# Mutating a helical minibinder against a DUF35 domain-containing protein

Target, a DUF35 domain-containing protein from Nitrososphaeria (possibly a single domain of it): MILFDIIINYAEKGILLTTFCFSCKIHIWPPNRYCKFCFNKTGFRKINRKGILLEKSFSNLPDLVGYYGIGEFSGIRLIGSVDQSVLPYDRIRISQVGVKNNKLDLEFSKIEVKRLK

Starting binder, 70 residues: NRSRSERRRERRRELRREFRELREQLRERIRMLREYERSGDGGGFKPFKRLLREEIRDIIRIMIRILRQL

Here is the predicted structure of the unmutated complex.
Amino acid sequence: MILFDIIINYAEKGILLTTFCFSCKIHIWPPNRYCKFCFNKTGFRKINRKGILLEKSFSNLPDLVGYYGIGEFSGIRLIGSVDQSVLPYDRIRISQVGVKNNKLDLEFSKIEVKRLK
Amino acid sequence: NRSRSERRRERRRELRREFRELREQLRERIRMLREYERSGDGGGFKPFKRLLREEIRDIIRIMIRILRQL
């Protein structure tokens, strides 16, 4: 079974796997059987689904109309859909993991921060 | 011994499979980059294009390392 199929199969079940280098102790994305730093073989690992939105843009691409962002989770950067109201540097979580057109399909949601009074 | 020779052949087969898989991932990202460039978004897709270029660079780096092992 090739690496891409493994990631997609788990994503269909709502589980986001990354590859992980145990020597460097970092997540590797895009998924890769070899670490880009030390060339040691990687394993699979889940990430922390809480992160921060870095960028947001509106897409007019066919089949991809809407707001999309780049979020950082466990040191890797992922693209996912976001609501218009979410701003760069808001705290976010990966609220949906799925597959669309044989590609990873992620949705990000804002994590509401309680304000002290 | 002959076990060592067999391990080397198996590793080369594994590396060739991984190379082909990375090549497909590379093609997909190049296709996505072309789609973003064709969209005419102005500067709005610039961070996404930058991320894709970084990913492409990482994939190519590993592919080169694999070729040197073959």
């Amino acid at each position: 079974m090739i690496l891409f199929d493994i990631i997609i199969n788990y994503a269909e079940k709502g589980i986001l796997l990354t590859t992980f280098c145990f020597s460097c102790k970092i997540h590797i994305w895009p998924p890769n059987r070899y670490c880009k730093f030390c060339f040691n073989k990687t394993g699979f690992r889940k990430i922390n689904r809480k992160g921060i939105l870095l960028e947001k843009s509106f897409s007019n691409l066919p089949d991809l109309v809407g707001y999309y962002g780049i979020g950082e989770f466990s040191g890797i950067r992922l693209i996912g859909s976001v609501d218009q109201s979410v701003l760069p540097y808001d705290r976010i979580r990966i609220s949906q993991v799925g597959v669309k057109n044989n590609k990873l399909d992620l949705e990000f949601s804002k994590i509401e921060v309680k304000r002290l009074k | 011994n002959r076990s060592r020779s067999e391990r080397r052949r198996e590793r080369r087969r594994e590396l060739r499979r991984e190379f082909r898989e990375l090549r497909e991932q590379l093609r997909e990202r190049i296709r996505m980059l072309r789609e973003y460039e064709r969209s005419g978004d102005g500067g709005g897709f610039k961070p996404f294009k930058r991320l894709l270029r970084e990913e492409i660079r990482d994939i190519i780096r590993i592919m080169i390392r694999i070729l040197r092992q073959l």

The binder's two helices lay across a site rich in loops. One end offered target Y34 and F39, flanked by the basic R33, K36 and K41. Target P30 met both helices. At the other end, target S57, Y68, G69, I70, R77 and I79 formed a strand surface beside the loop carrying L61.

All structures and binding outcomes here are computational predictions, not measurements. Each mutant was made from, and compared with, the best design up to that point, called the parent. Mutations always refer to the binder.

## R11Q + E28S

This mutant may well bind the target about as tightly as the parent, which was kept. In helix 1, binder R11 had only grazed target Y34 and F39, and glutamine made no lasting contact. Binder E28 had formed a salt bridge with target K103, which the short, neutral serine hardly reached. That ion pair appeared dispensable, at least alongside R11Q.

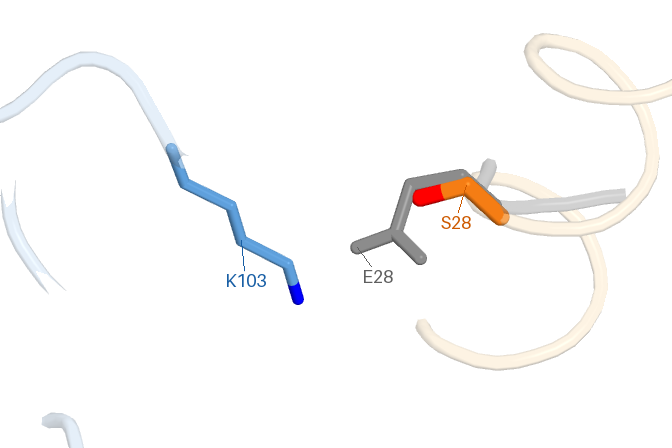
Binder E28S beside target K103, with the old side chain in gray, the new one in orange and target residues in blue. In every panel, a dashed line is a polar contact in that particular model; a bond that most other predictions lack is treated as absent in the text.

## E21D + E24Q

With these two helix 1 mutations, binding was predicted to be better, and the mutant became the parent. Binder E21 had rested against target I2 and hydrogen bonded to the backbone of L3. The shorter aspartate lay against both residues and bonded to the backbone of target L3 and F4. Binder Q24 brushed target I2, where glutamate had made no consistent contact.

Nearby, binder L22 met target N32 and binder Q25 bonded to the backbone of target P31, while binder E18 lost its salt bridge to target R33. The shorter acid may have let the helix settle closer, although neither mutation was tested alone.

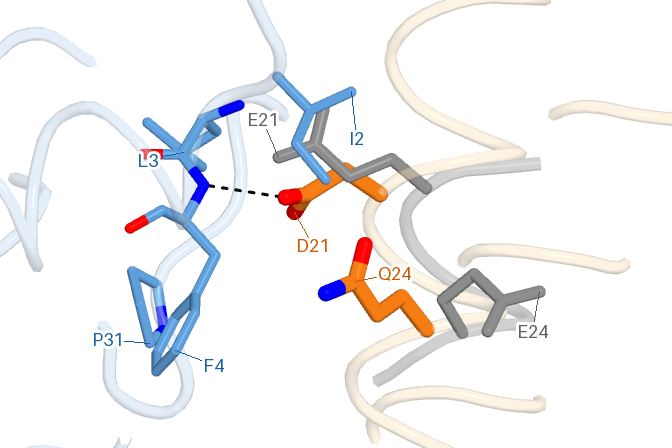
Binder E21D + E24Q with target I2, L3, F4 and P31.

## Q69H

Our calculations indicated that Q69H was neutral toward complex formation, and it was not carried forward. At the end of helix 2, histidine leaned on target F39 as glutamine had. Binder E18 gained contact with target N32 and a hydrogen bond to the R33 backbone, but binder I62 lost target F39. A ring at position 69 seemed to offer no net advantage.

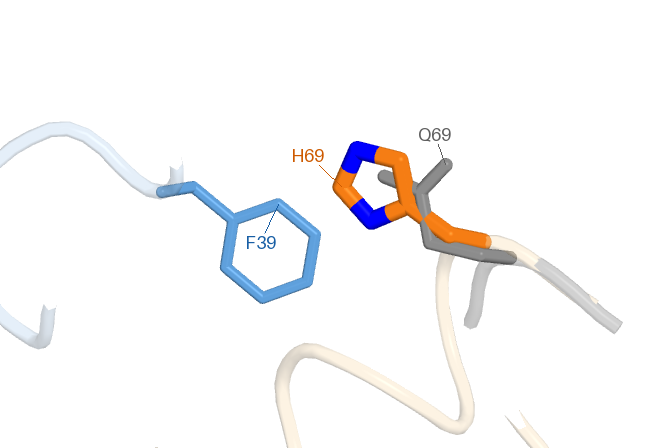
Binder Q69H next to target F39.

## Y36R + F45Y

Predicted affinity was greatly diminished versus the parent. Binder Y36 in helix 1 and F45 in helix 2 had both pressed against target L61. Arginine only skimmed target L61 and L64, and the new tyrosine kept target S59 but let go of L61. Binder F48 also lost target S57.

New contacts, from binder D21 to target F4 and binder R50 to target E55, did not compensate. Uncovering the hydrophobic leucine was a plausible cause, though the cost could not be divided between the mutations.

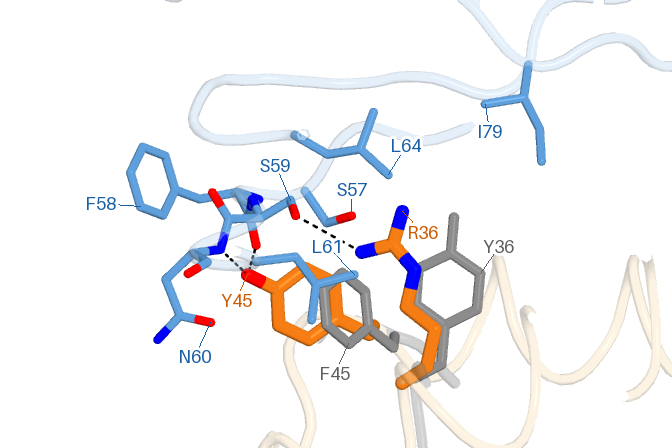
Binder Y36R + F45Y with target residues including S57, S59, L61 and L64.

## E18F + R65H

This pair was a large predicted loss for binding, and the mutant could not be placed reliably on the target. In the parent, binder E18 of helix 1 lay against target R33 and Y34, and binder R65 of helix 2 against target F39. A rigid, uncharged phenylalanine may have suited the arginine's surroundings poorly, but without a dependable structure, either mutation could have been responsible.

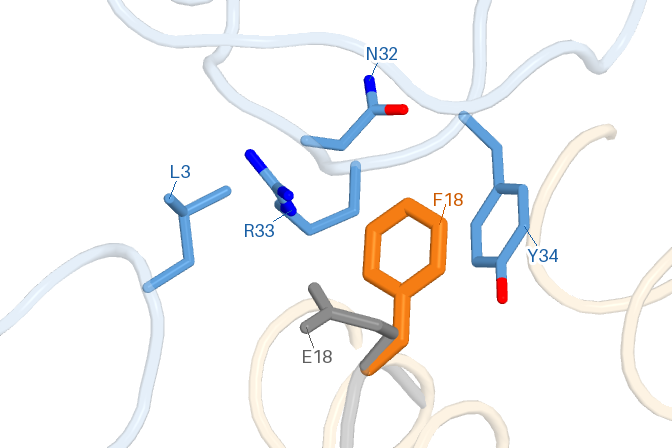
Binder E18F, laid onto the parent's pose, with target L3, N32, R33 and Y34.

## D41A + I66A

With both alanines, the computed affinity fell. Binder D41, in the loop between the helices, had only a marginal contact with target S57 and F58, and this disappeared. Binder I66 in helix 2 had sat against target Y34 and F39, whereas alanine scarcely reached F39. Lost hydrophobic cover on these rings was the more obvious explanation, but an effect on the loop could not be excluded.

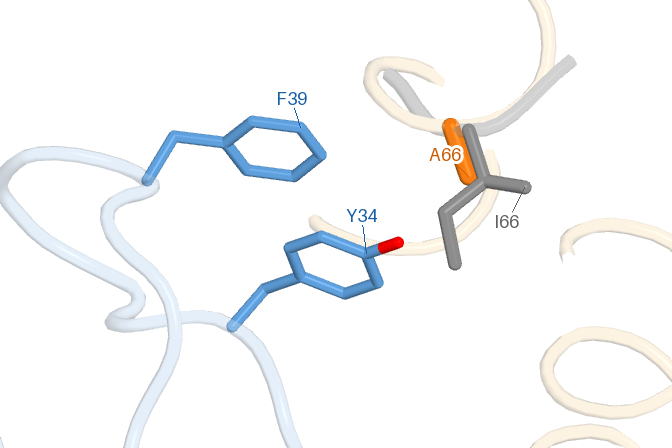
Binder I66A with target Y34 and F39.

## F48M

Taken alone, F48M may well bind as tightly as the parent, and it was not adopted. Methionine in helix 2 covered the same target residues as phenylalanine: S57, Y68, G69, I70 and I79. Binder G44 lost its backbone hydrogen bond to target S57, while binder F45 gained target S57 and Y68, and binder S39 gained target L61. The patch apparently accepted a flexible nonpolar chain in place of a ring.

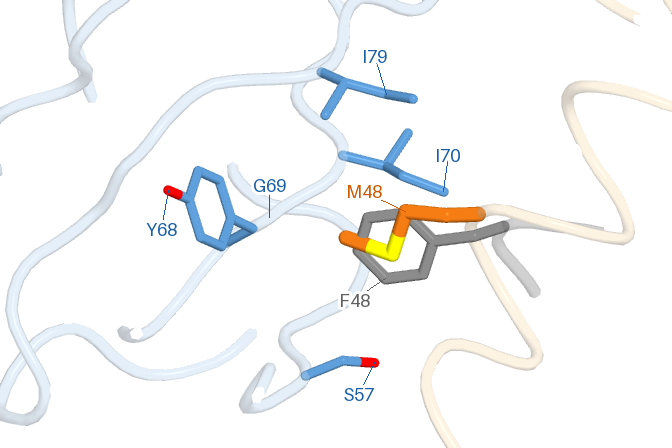
Binder F48M against target S57, Y68, G69, I70 and I79.

## E55K

With E55K, binding was likely to be far poorer, and no trustworthy model of the complex emerged. Binder E55 in helix 2 had rested on target P30, with target R77 in the vicinity. Reversing the charge near that arginine may have caused repulsion, though the parent's contacts alone did not explain so large an effect.

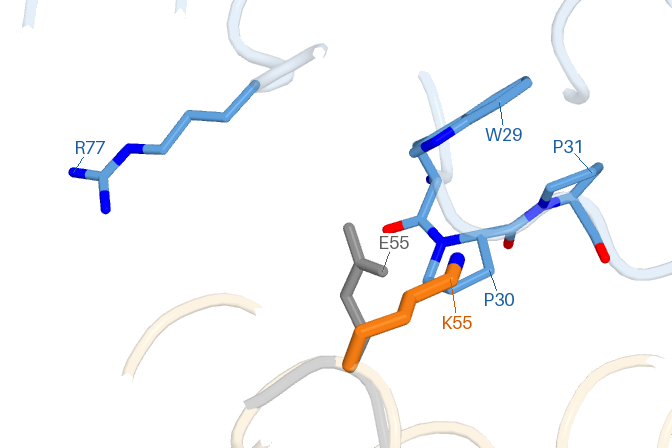
Binder E55K, laid onto the parent's pose, with target W29, P30, P31 and R77.

## L51A

Our calculations indicated that L51A strongly disfavored complex formation. Binder L51 in helix 2 had fitted against target I70, R77 and I79, and alanine retained just a faint contact with I70. Binder Q25 lost target F4 and binder E28 lost its ion pair with target K103, while binder R50 gained one with target E55. This single mutation suggested that the leucine was a hydrophobic anchor, filling space that a methyl group could not.

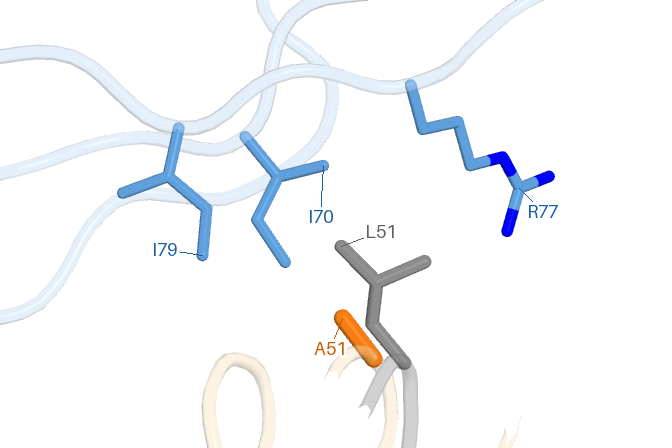
Binder L51A with target I70, R77 and I79.

## E14Q

Predicted affinity was diminished by E14Q. Binder E14 in helix 1 had formed a salt bridge with target K41, and glutamine held no stable contact with the target. Because the two side chains are nearly the same size, the negative charge was probably what mattered.

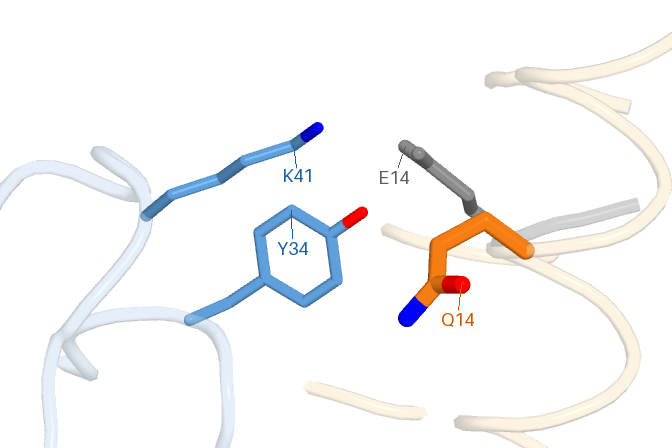
Binder E14Q near target Y34 and K41.

## E35R

E35R was a predicted gain for binding and was carried forward into the new parent. Glutamate in helix 1 had hardly reached target L61. Arginine lay along that leucine and formed a salt bridge with target D63. Its long aliphatic stem and positive tip seemed well matched to a loop with hydrophobic and acidic residues close together.

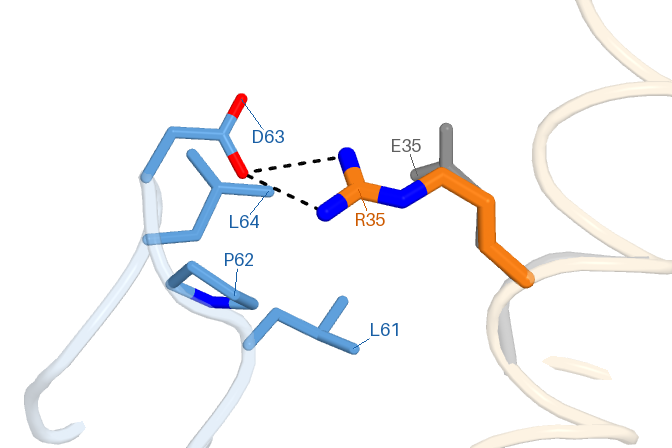
Binder E35R with target L61, P62, D63 and L64.

## E28M + F48Y

With this pair, the modelled affinity fell. Binder E28 had been only loosely in touch with target K103, and methionine settled against both K103 and target F4. Tyrosine at binder position 48, however, gave up target S57, Y68, G69 and I70 and met I79 instead. Binder R35 lost target L61 and binder L51 lost target R77, while binder R50 paired with target E55.

Since methionine had been tolerated at position 48, the tyrosine hydroxyl may have been too polar or protruding for that patch. F48Y was not tested separately.

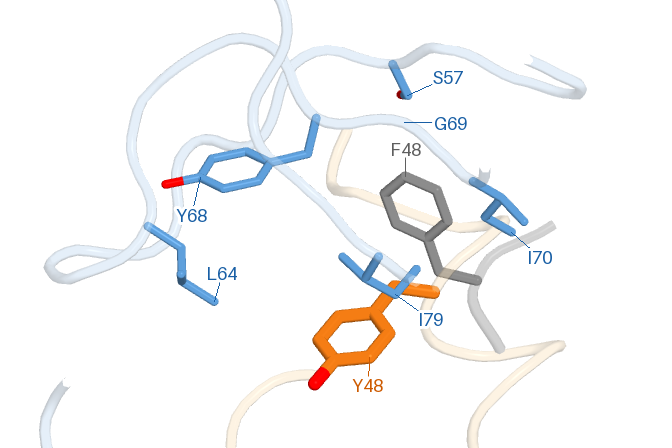
Binder F48Y with target residues including S57, Y68, G69, I70 and I79.

## R65Q

Taken alone, R65Q may well bind as tightly as the parent, which stayed in place. Glutamine preserved the helix 2 contact with target F39, and binder I62 picked up target N32. A positive charge therefore seemed unnecessary here. This made E18F the likelier culprit in E18F + R65H, although histidine need not behave like glutamine.

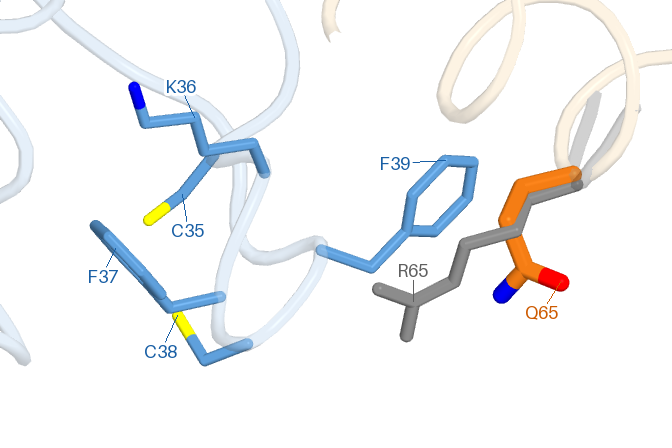
Binder R65Q beside target residues C35 through F39.

## Q69H

On the parent that now carried R35, binding with Q69H was likely to be comparable, and the mutation was set aside. As before, histidine kept the contact with target F39 while binder I62 lost it. The histidine may simply have traded one contact on that ring for another.

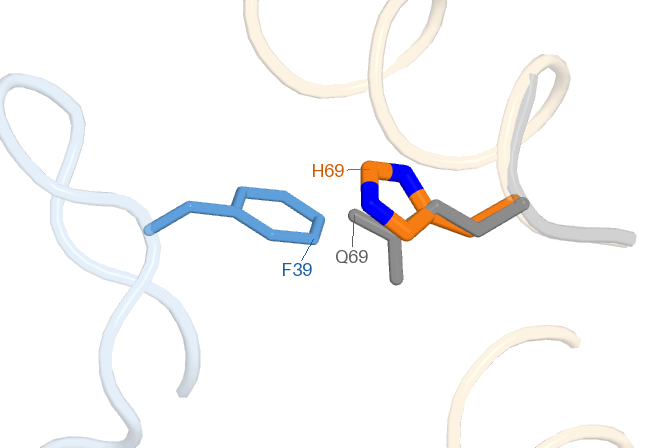
Binder Q69H and target F39.

## E55W + Q69H

Our calculations indicated that this combination disfavored complex formation. Tryptophan extended the contact at binder position 55 from target P30 to W29 and I79 as well, and histidine stayed on target F39. Binder R50 gained a salt bridge with target E55, and binder I62 met target N32.

In helix 1, though, binder D21 and Q25 lost their hydrogen bonds to the backbone of target F4 and P31, respectively. With Q69H neutral on its own, suspicion fell on the tryptophan.

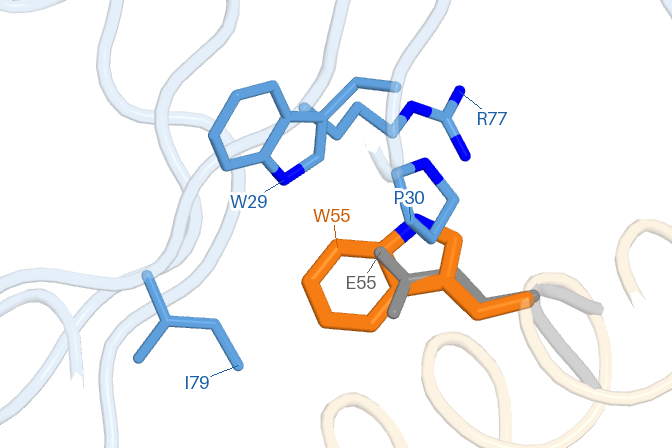
Binder E55W with target W29, P30, R77 and I79.

## E55W

Predicted affinity was diminished with E55W alone, so the histidine was not needed for the loss. Tryptophan again reached target W29, P30 and I79, and binder I62 gained target N32. Yet binder Q25 lost its bond to the target P31 backbone, binder R29 left target P30, and binder F45 left target L61.

The bulky ring may have displaced other parts of the interface. Both tryptophan and lysine also removed a negative charge, which could have contributed to both results.

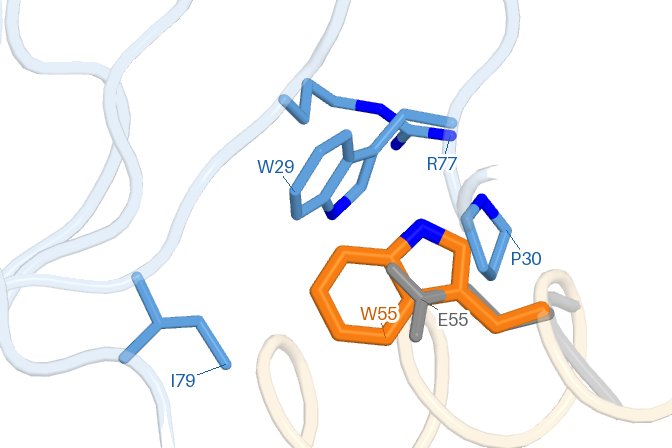
Binder E55W, as a single mutation, among target W29, P30, R77 and I79.

## The final design

The best design carried E21D + E24Q + E35R. It was predicted to bind far better than the starting binder, with a confidently modelled interface.

Final sequence: NRSRSERRRERRRELRREFRDLRQQLRERIRMLRRYERSGDGGGFKPFKRLLREEIRDIIRIMIRILRQL

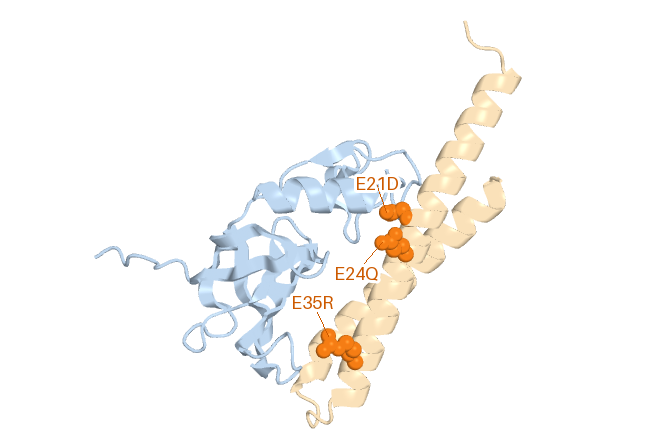
The final complex, with the target in pale blue, the binder in pale orange and the side chains changed from the start as orange spheres.

## What this target wants from a binder

The predictions favored nonpolar side chains on the target's strand surface: leucine at binder position 51 against target I70, R77 and I79, and phenylalanine or methionine at binder position 48. Paired mutations also suggested keeping binder Y36 and F45 around target L61, and binder I66 near target F39.

Among polar positions, they favored binder E14 opposite target K41, binder R35 opposite target D63, and binder E55 over target P30. Binder D21, introduced with Q24, suited the backbone of the target's N-terminus. Binder positions 65 and 69 tolerated glutamine and histidine, respectively, and positions 11 and 28 tolerated a joint change to neutral residues.

The predictions argued against shrinking binder L51, neutralizing E14, or putting lysine or tryptophan at position 55. Phenylalanine at binder position 18 and tyrosine at 48 were also suspect, though each was seen only with a second mutation.